Target, a DUF1285 domain-containing protein from Pseudoalteromonas xiamenensis: MQSLDALITQLVSVQGPQAHWQPTQCGTLPIKIDTEANWFHDGTRVTRQEMIKLWASVLRVEYENGESFVGASYHLTTPAEDVEIEVDDVPFIIQSWTIVSVEEGEVIVVTDNLHRQWPLCTHFPLINRAFREQHIPYMVLKGGLLARISRHVYYQWAERAIENEGLFWLVSGNDRFLLAD

Starting design, a 67-residue minibinder: NDEELEELIEELLEEHGVEDEEKASEIKEIILEFLGDDDEKFDREMMRFVIALLITLFMEFMKRRNR

In silico complex, binder last:
Amino acid sequence: MQSLDALITQLVSVQGPQAHWQPTQCGTLPIKIDTEANWFHDGTRVTRQEMIKLWASVLRVEYENGESFVGASYHLTTPAEDVEIEVDDVPFIIQSWTIVSVEEGEVIVVTDNLHRQWPLCTHFPLINRAFREQHIPYMVLKGGLLARISRHVYYQWAERAIENEGLFWLVSGNDRFLLAD
Amino acid sequence: NDEELEELIEELLEEHGVEDEEKASEIKEIILEFLGDDDEKFDREMMRFVIALLITLFMEFMKRRNR
């Protein structure tokens, strides 16, 4: 039986932009990610997953306040260029989940809209923030990139959540995460 | 067109320091296969960005495989 750390290493292969890349050209590209994590170039829907995964592999985010995930700006960053793109909410959506048994217990493993897998743990926790005047959970992925929890996953998680002192907690491994505040 | 696309790939391979003709030809073939018929959806600026990114990622991948 593997550890949680081994599971993270097994599942999380995305690298993001490398720290030694020091692009000298800055600008924007007419790329938009809408609230449903659909990608557009110049207003035309991009549907080819390999292209979207390519762009996502160098996606990064900057925050004005990283502790509260406020004031996000999104960039595709390569050794040559740092280009800003438009993101309406967040770039990813969690569409499904499963349970994986590790030494630390049963870990929730989610799958996003690009079919990438992420374990719910203290490295990739839940936060709650406003979306269309509702406070809903988001998962923090590598590099501080956020994924919104889809409605059906939220309802499935709500069925298993544990109420403690008026708060609802989702258990994953040895840790618990606030599902609703 | 195809000729402009291949010239752009060759230009970008040279800018990335890929001077070995066999290696450059291999990378170019992989890039052309990746792009397929969808290259007509993007303008030259976007195609340059995508091709440069593909070259970068394949070179990083090759470094990890080599001793």

The site combines a helical face of the target (Met51, Leu54, Trp55, Val58) with strand and loop residues, including Leu29, His41, Arg48, Leu76 and Thr78. The binder meets it with its second and third helices and the loop between them. All structures and binding effects here are computed, presumably reasonable estimates rather than measurements.

Trial 1 tests L54F+R64L in the third helix. Binder Leu54 packs against target Leu54, while binder Arg64 only grazes target Gln15 and Gln18. The pair produces predicted binding equivalent to that of the starting design and is not kept. The phenylalanine meets the same leucine and the new Leu64 has no steady partner, so the larger ring appears to add little.

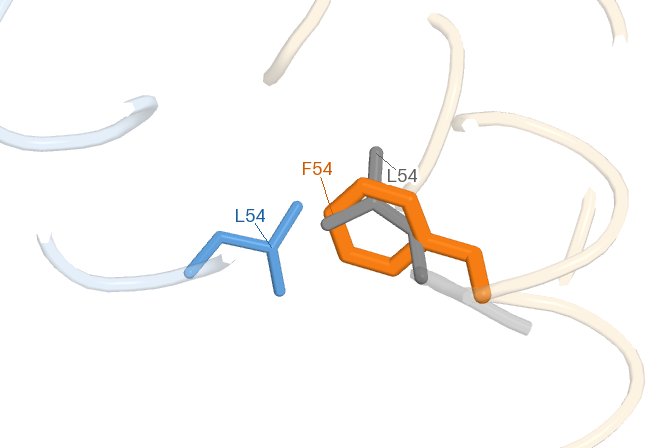
L54F beside target Leu54, with the old side chain gray, the new one orange and the target blue. These views use one predicted model apiece and draw its polar contacts as dashes; the text counts only contacts that most of the models share.

Trial 2 tests F34Y+F49M. Binder Phe34, in the second helix, packs against target Glu50, Met51 and Leu54 and makes a backbone hydrogen bond to target Arg48. Binder Phe49, in the third, lies among target Leu29, Leu76, Thr78, Glu81 and Val83. The variant greatly reduces predicted binding and is dropped. No reliable bound arrangement emerges, so contacts cannot show which mutation is responsible.

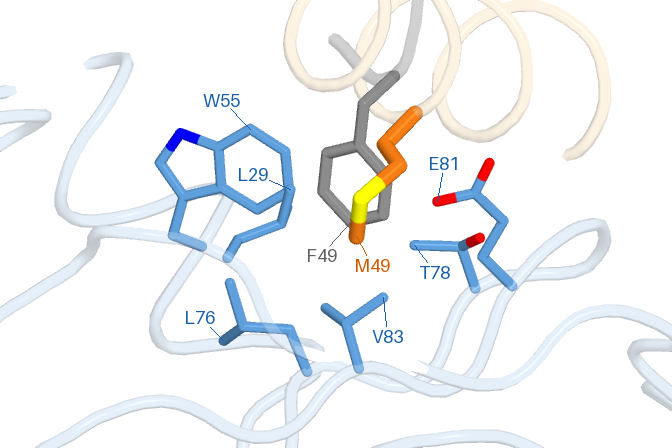
F49M with target Leu29, Trp55, Leu76, Thr78, Glu81 and Val83.

Trial 3 tests D43T+F49M, changing the same phenylalanine and a loop aspartate that sits near the like charge of target Asp42. Predicted binding deteriorates sharply, and the pair is discarded. Binder Thr43 only brushes target His41, and Met49 retains just target Leu29 and Thr78. A flexible methionine probably fills this pocket poorly, although its effect is not isolated.

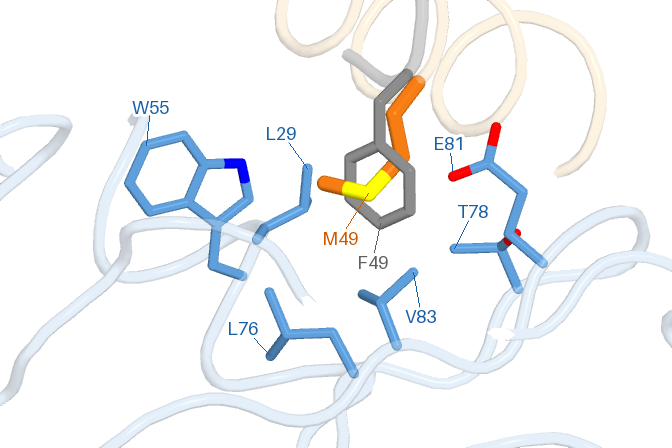
F49M among target Leu29, Trp55, Leu76, Thr78, Glu81 and Val83.

Trial 4 tests E33Q+V50P. Binder Glu33 has no steady target contact, while Val50, in the third helix, packs against target Met51 and Trp55. The prediction is much worse, and neither mutation is retained. Pro50 keeps both partners, but binder Phe34 and Phe42 lose target Met51. Proline lacks the amide hydrogen needed within a helix and may distort the binding face.

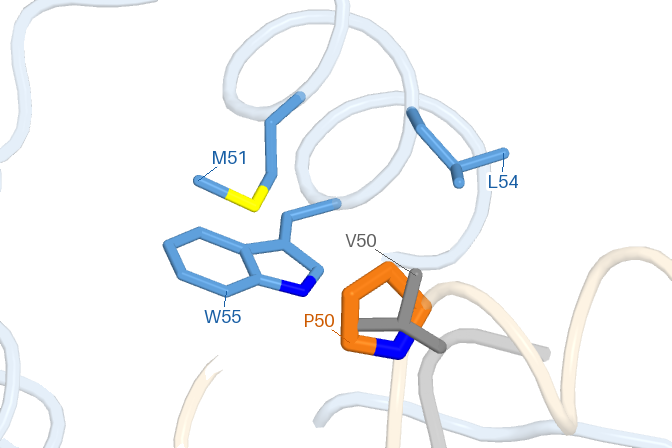
V50P with target Met51, Leu54 and Trp55.

Trial 5 tests D37K+M46T. Binder Asp37, in the second helix, has no steady partner, while Met46, in the third, packs against target Leu29, Ile31, His41 and Trp55. The pair produces tighter predicted binding than the starting design and becomes the best design so far. Thr46 gives up most of that packing but hydrogen-bonds to target His41, and binder Lys37 and Phe34 now pack against target Arg48. A short polar side chain may suit the histidine, but either mutation could supply the gain.

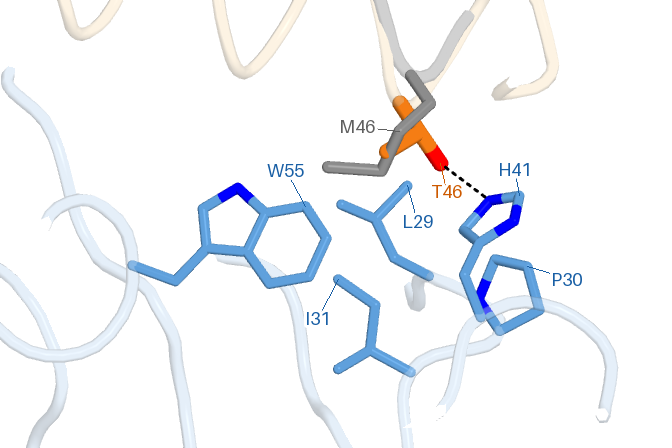
M46T with target Leu29, Pro30, Ile31, His41 and Trp55.

Trial 6 tests L35W+F49L. Binder Leu35 now only skims target Arg48, and Phe49 occupies the pocket around target Leu29 and Leu76. The variant reduces predicted binding relative to the best design so far and is set aside. Trp35 gains no contact, Leu49 loses target Leu76, and binder Phe34 stops packing against target Arg48. The bulky tryptophan may disturb its neighbor, though the leucine could contribute.

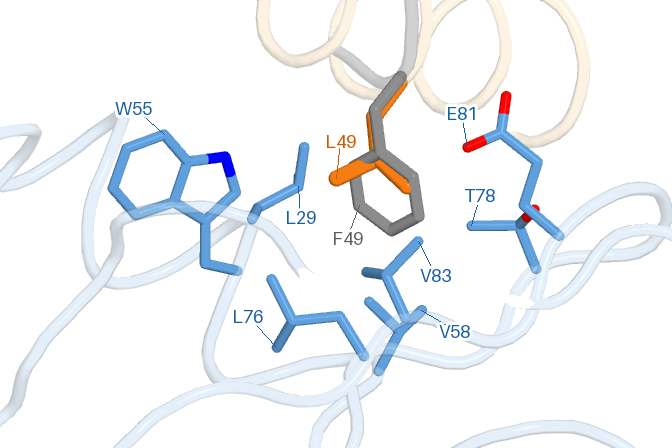
F49L with target Leu29, Trp55, Val58, Leu76, Thr78, Glu81 and Val83.

Trial 7 tests V50T+A52G in the third helix. Binder Val50 rests on target Met51 and Trp55, and Ala52 has no steady partner. Predicted binding improves, and this variant, which retains D37K+M46T, becomes the best design so far. Thr50 still packs against target Met51 and now hydrogen-bonds to target Trp55, which also gains packing from binder Thr46, Phe49 and Leu53. Threonine plausibly helps by adding a hydroxyl for the indole NH while keeping valine's shape. Gly52 makes no steady contact, but an indirect role remains possible.

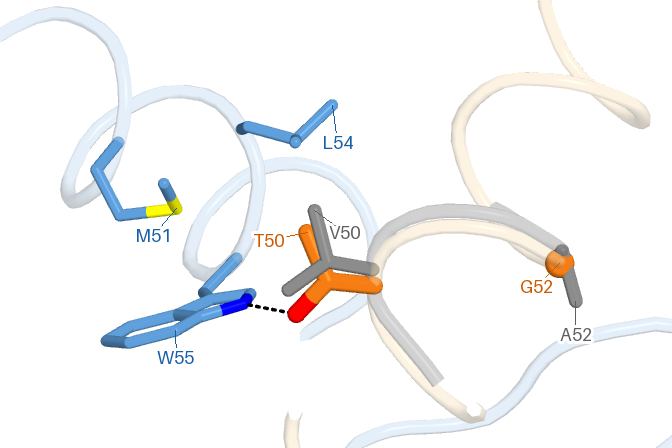
V50T+A52G with target Met51, Leu54 and Trp55.

Trial 8 tests H16Y+M47L. Binder His16, in the first helix, grazes target Ala80, and Met47, in the third, has no steady partner. The predicted effect is neutral, and the pair is not adopted. Tyr16 only brushes target Thr78 and Ala80, and Leu47 stays out of contact, suggesting that both positions are peripheral.

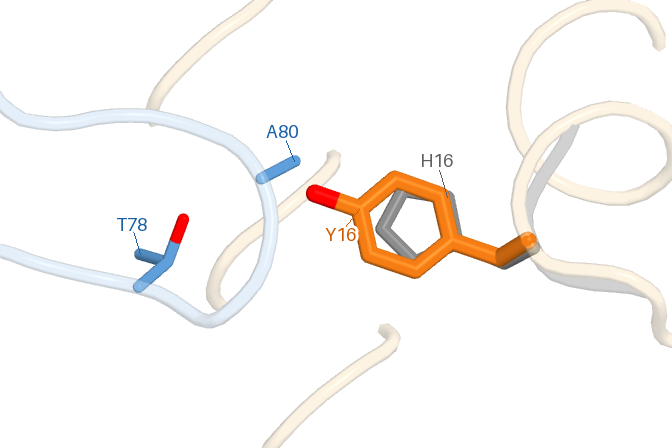
H16Y near target Thr78 and Ala80.

Trial 9 tests H16Y+D38V, changing that histidine and a loop aspartate that packs against target Arg48. Predicted binding is equivalent to that of the best design so far, which stands. Val38 adds target Met51, but binder Phe34 and Lys37 lose their hold on target Arg48, so gain and loss may cancel.

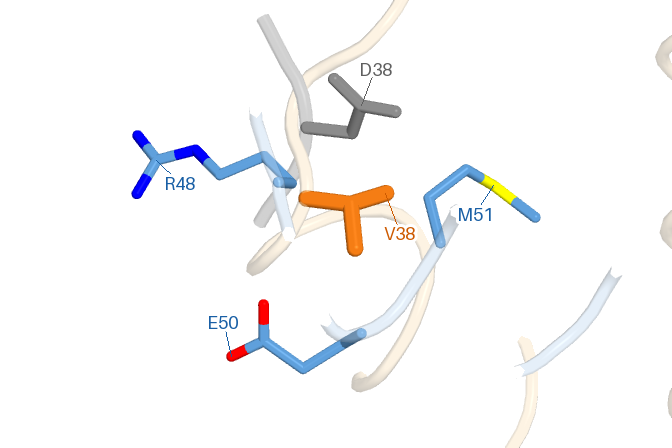
D38V with target Arg48, Glu50 and Met51.

Trial 10 tests E40Q+F49L. Binder Glu40, in the loop, packs against target Val46 and hydrogen-bonds to target Thr47, while Phe49 now touches target Trp55 as well as its pocket. The variant does essentially nothing to predicted binding and is not kept. Gln40 loses the hydrogen bonds, which appear dispensable. Leu49 keeps every partner except target Trp55, so a branched hydrophobic residue seems adequate in this background.

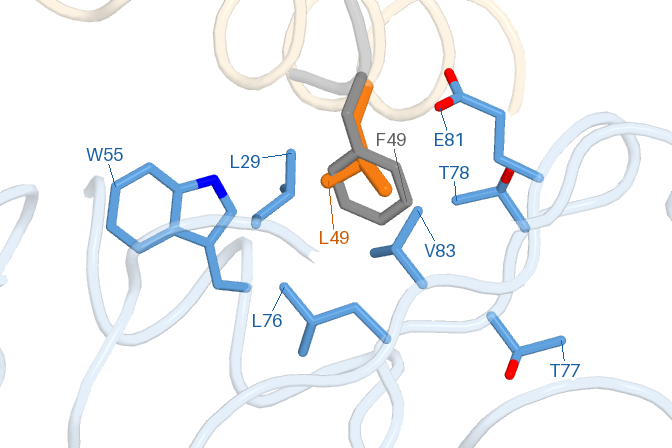
F49L with target Leu29, Trp55, Leu76, Thr77, Thr78, Glu81 and Val83.

Trial 11 tests F42N+F49L, replacing the pocket phenylalanine and binder Phe42, a loop residue packed against target His41, Met51 and Trp55. Predicted binding deteriorates greatly, and the pair is dropped. Asn42 keeps only target His41, while Leu49 makes the same contacts as in trial 10. That comparison points to the asparagine, whose polar amide probably suits this largely hydrophobic patch poorly.

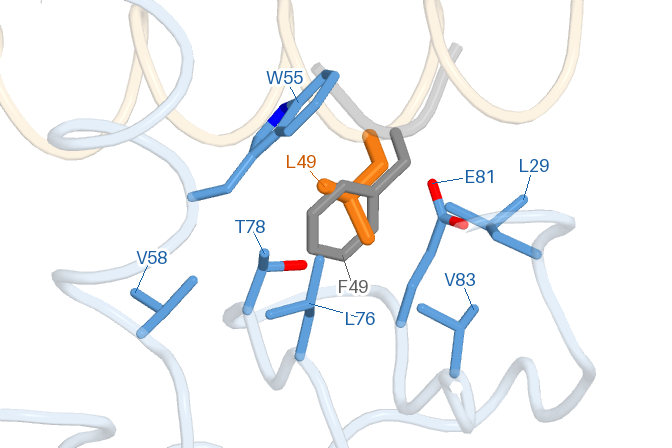
F49L among target Leu29, Trp55, Val58, Leu76, Thr78, Glu81 and Val83.

Trial 12 tests F49L+L53I. Binder Leu53, one helical turn from Phe49, packs against target Leu54, Trp55, Val58 and Thr78. The prediction is neutral, leaving the best design so far unchanged. Both new residues miss target Thr78, and Leu49 also misses target Trp55, but the remaining hydrophobic packing apparently suffices.

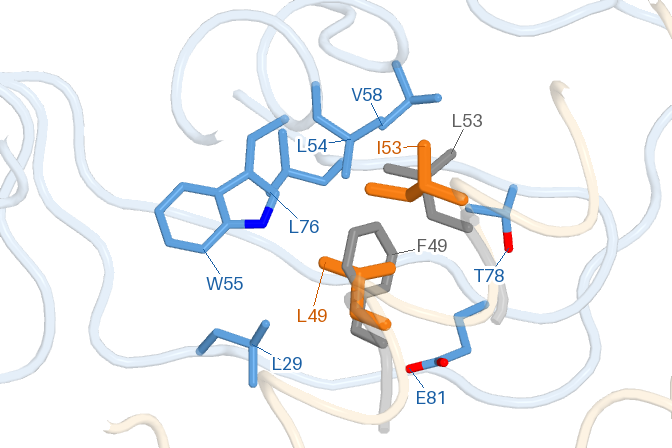
F49L+L53I with target Leu29, Leu54, Trp55, Val58, Leu76, Thr78 and Glu81.

Trial 13 tests F42Q+F49W, changing the two binder phenylalanines that share target Trp55. The pair produces far looser predicted binding than the best design so far and is discarded. Gln42 loses target Met51, whereas Trp49 keeps all the old partners and adds target Val58. An amide at position 42 is again a suspect, though the larger ring may also crowd the pocket.

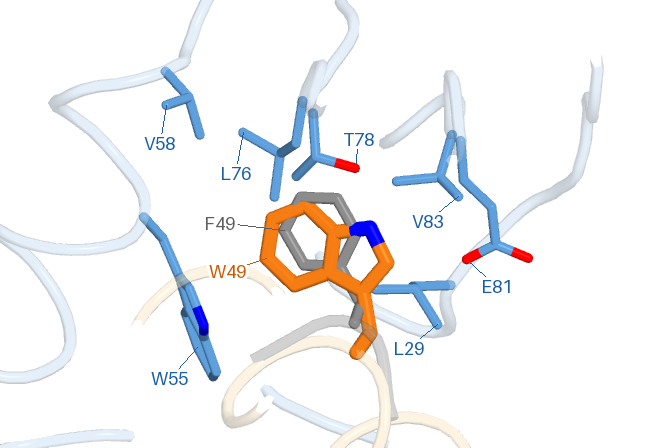
F49W with target Leu29, Trp55, Val58, Leu76, Thr78, Glu81 and Val83.

Trial 14 tests D43Y+F49Y. Binder Asp43 now hydrogen-bonds to target His41, still near target Asp42, and Phe49 fills its pocket. The variant reduces predicted binding and is not retained. Tyr43 trades its hydrogen bond for one to target Asp42 and adds packing on target Pro30. Tyr49 bonds to the backbone of target Leu76 and Thr77 but loses target Trp55. Those bonds may not repay the cost of burying a hydroxyl.

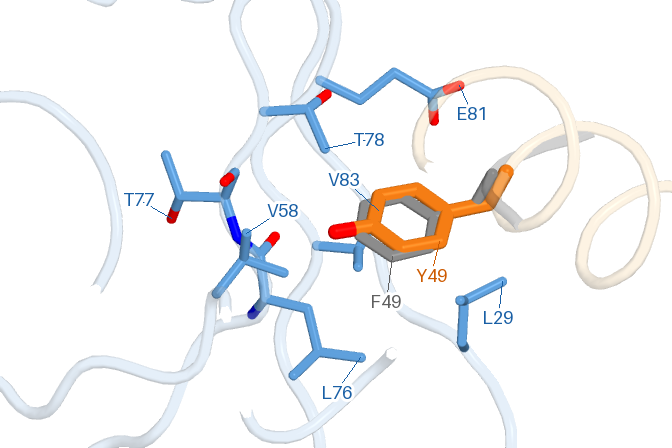
F49Y with target Leu29, Val58, Leu76, Thr77, Thr78, Glu81 and Val83.

Trial 15 tests D38T+F42Y in the loop, where binder Asp38 leans on target Arg48 and Phe42 covers target His41, Met51 and Trp55. Predicted binding holds steady, and the pair is not adopted. Thr38 only grazes the arginine, while Tyr42 keeps all of the phenylalanine's partners, presumably because the ring is preserved.

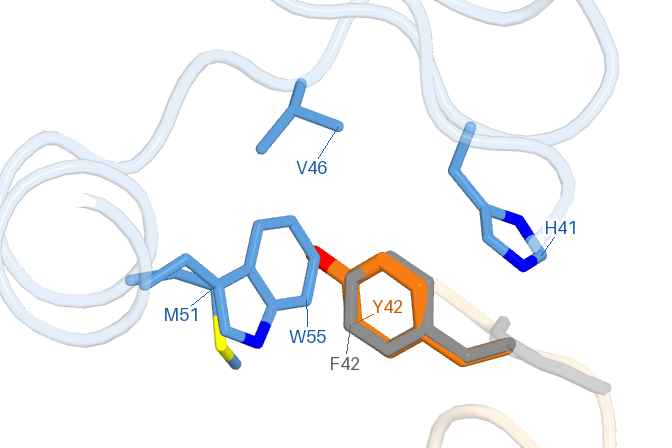
F42Y with target His41, Val46, Met51 and Trp55.

Trial 16 tests F42P+R48H, changing the same loop phenylalanine and binder Arg48, a third-helix residue that skims target Glu81. The predicted effect is neutral, and the best design so far stands. Pro42 keeps only target His41, but binder His48 hydrogen-bonds to target Glu81, and binder Lys37 and Asp38 form salt bridges with target Glu50 and Arg48, respectively. These gains may offset the lost packing. Since Asn42 lost the same partners, that loss alone is unlikely to explain trial 11.

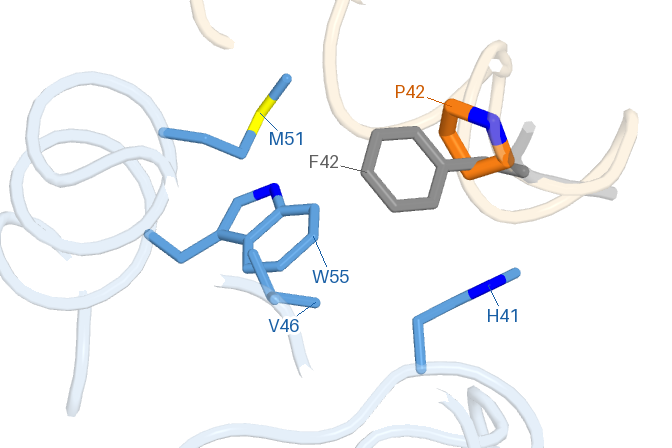
F42P with target His41, Val46, Met51 and Trp55.

Trial 17 tests F34Q+L53I. Binder Phe34 packs against target Arg48, Glu50, Met51 and Leu54, and Leu53 spans target Leu54, Trp55, Val58 and Thr78. The pair produces looser predicted binding than the best design so far and is dropped. Gln34 keeps only the backbone hydrogen bond to target Arg48. Ile53 makes the contacts tolerated in trial 12, so losing the ring is the likelier cause.

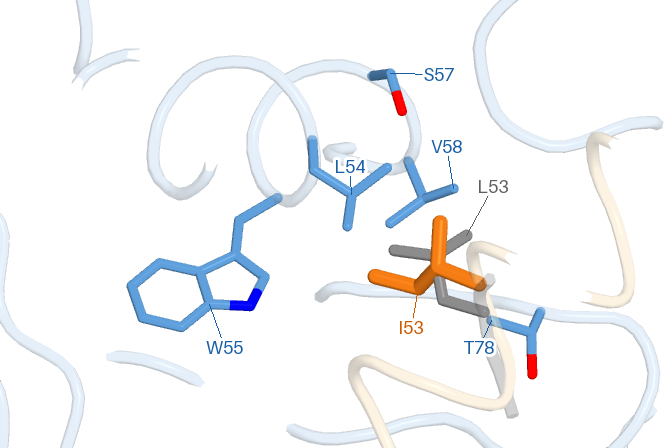
L53I with target Leu54, Trp55, Ser57, Val58 and Thr78.

Trial 18 tests R48N+F49Y, changing adjacent binder residues that graze target Glu81 and fill the pocket, respectively. The variant reduces predicted binding and is not kept. Asn48 has no steady partner, and Tyr49 again bonds to the target backbone while losing target Trp55. The repeated pattern implicates the tyrosine without isolating it.

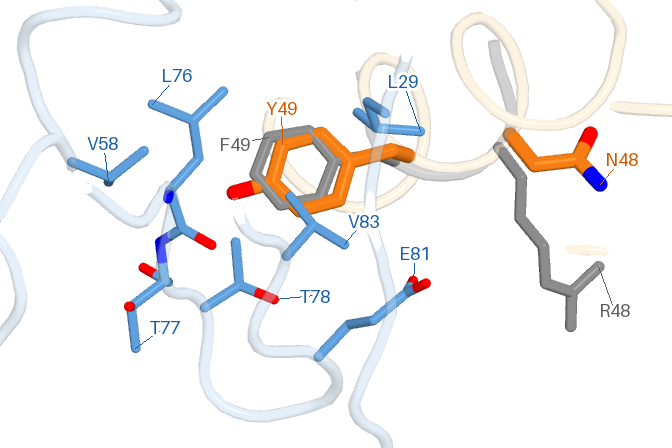
F49Y among target Leu29, Val58, Leu76, Thr77, Thr78, Glu81 and Val83.

The overall best design, from trial 7, carries D37K+M46T+V50T+A52G. Its interface is modelled with confidence, and its predicted binding is far better than that of the starting design.

Final sequence: NDEELEELIEELLEEHGVEDEEKASEIKEIILEFLGKDDEKFDRETMRFTIGLLITLFMEFMKRRNR

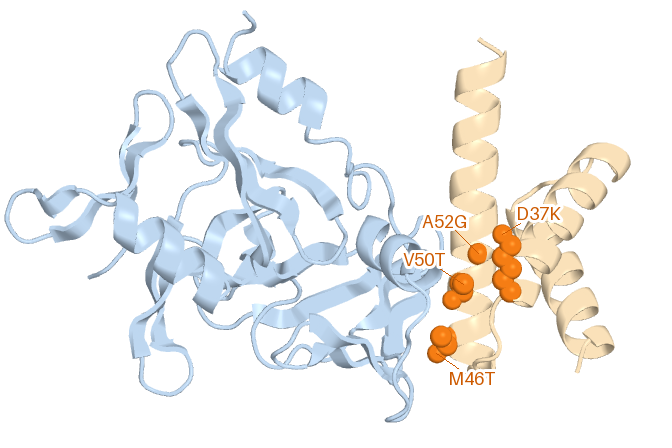
The final complex, with the target pale blue, the binder pale orange and the mutated side chains as orange spheres.

The predictions favor hydrophobic packing around target Met51 and Trp55, supplemented by short hydrogen-bonding side chains. On the binder, that means phenylalanine at 34, phenylalanine or sometimes leucine at 49, and leucine or isoleucine at 53. Position 42 accepts phenylalanine or tyrosine, and proline in one pairing. Threonines at 46 and 50 supply hydroxyls to target His41 and Trp55, although their benefit is seen only alongside Lys37 and Gly52, respectively.

The predictions disfavor variants with amides at binder positions 34 or 42, tyrosine at 34, tryptophan at 35, proline at 50, or methionine, tyrosine or tryptophan at 49. Each was tested with a second mutation, so these are cautions rather than isolated effects. Extra contacts alone do not ensure better predicted binding at this site.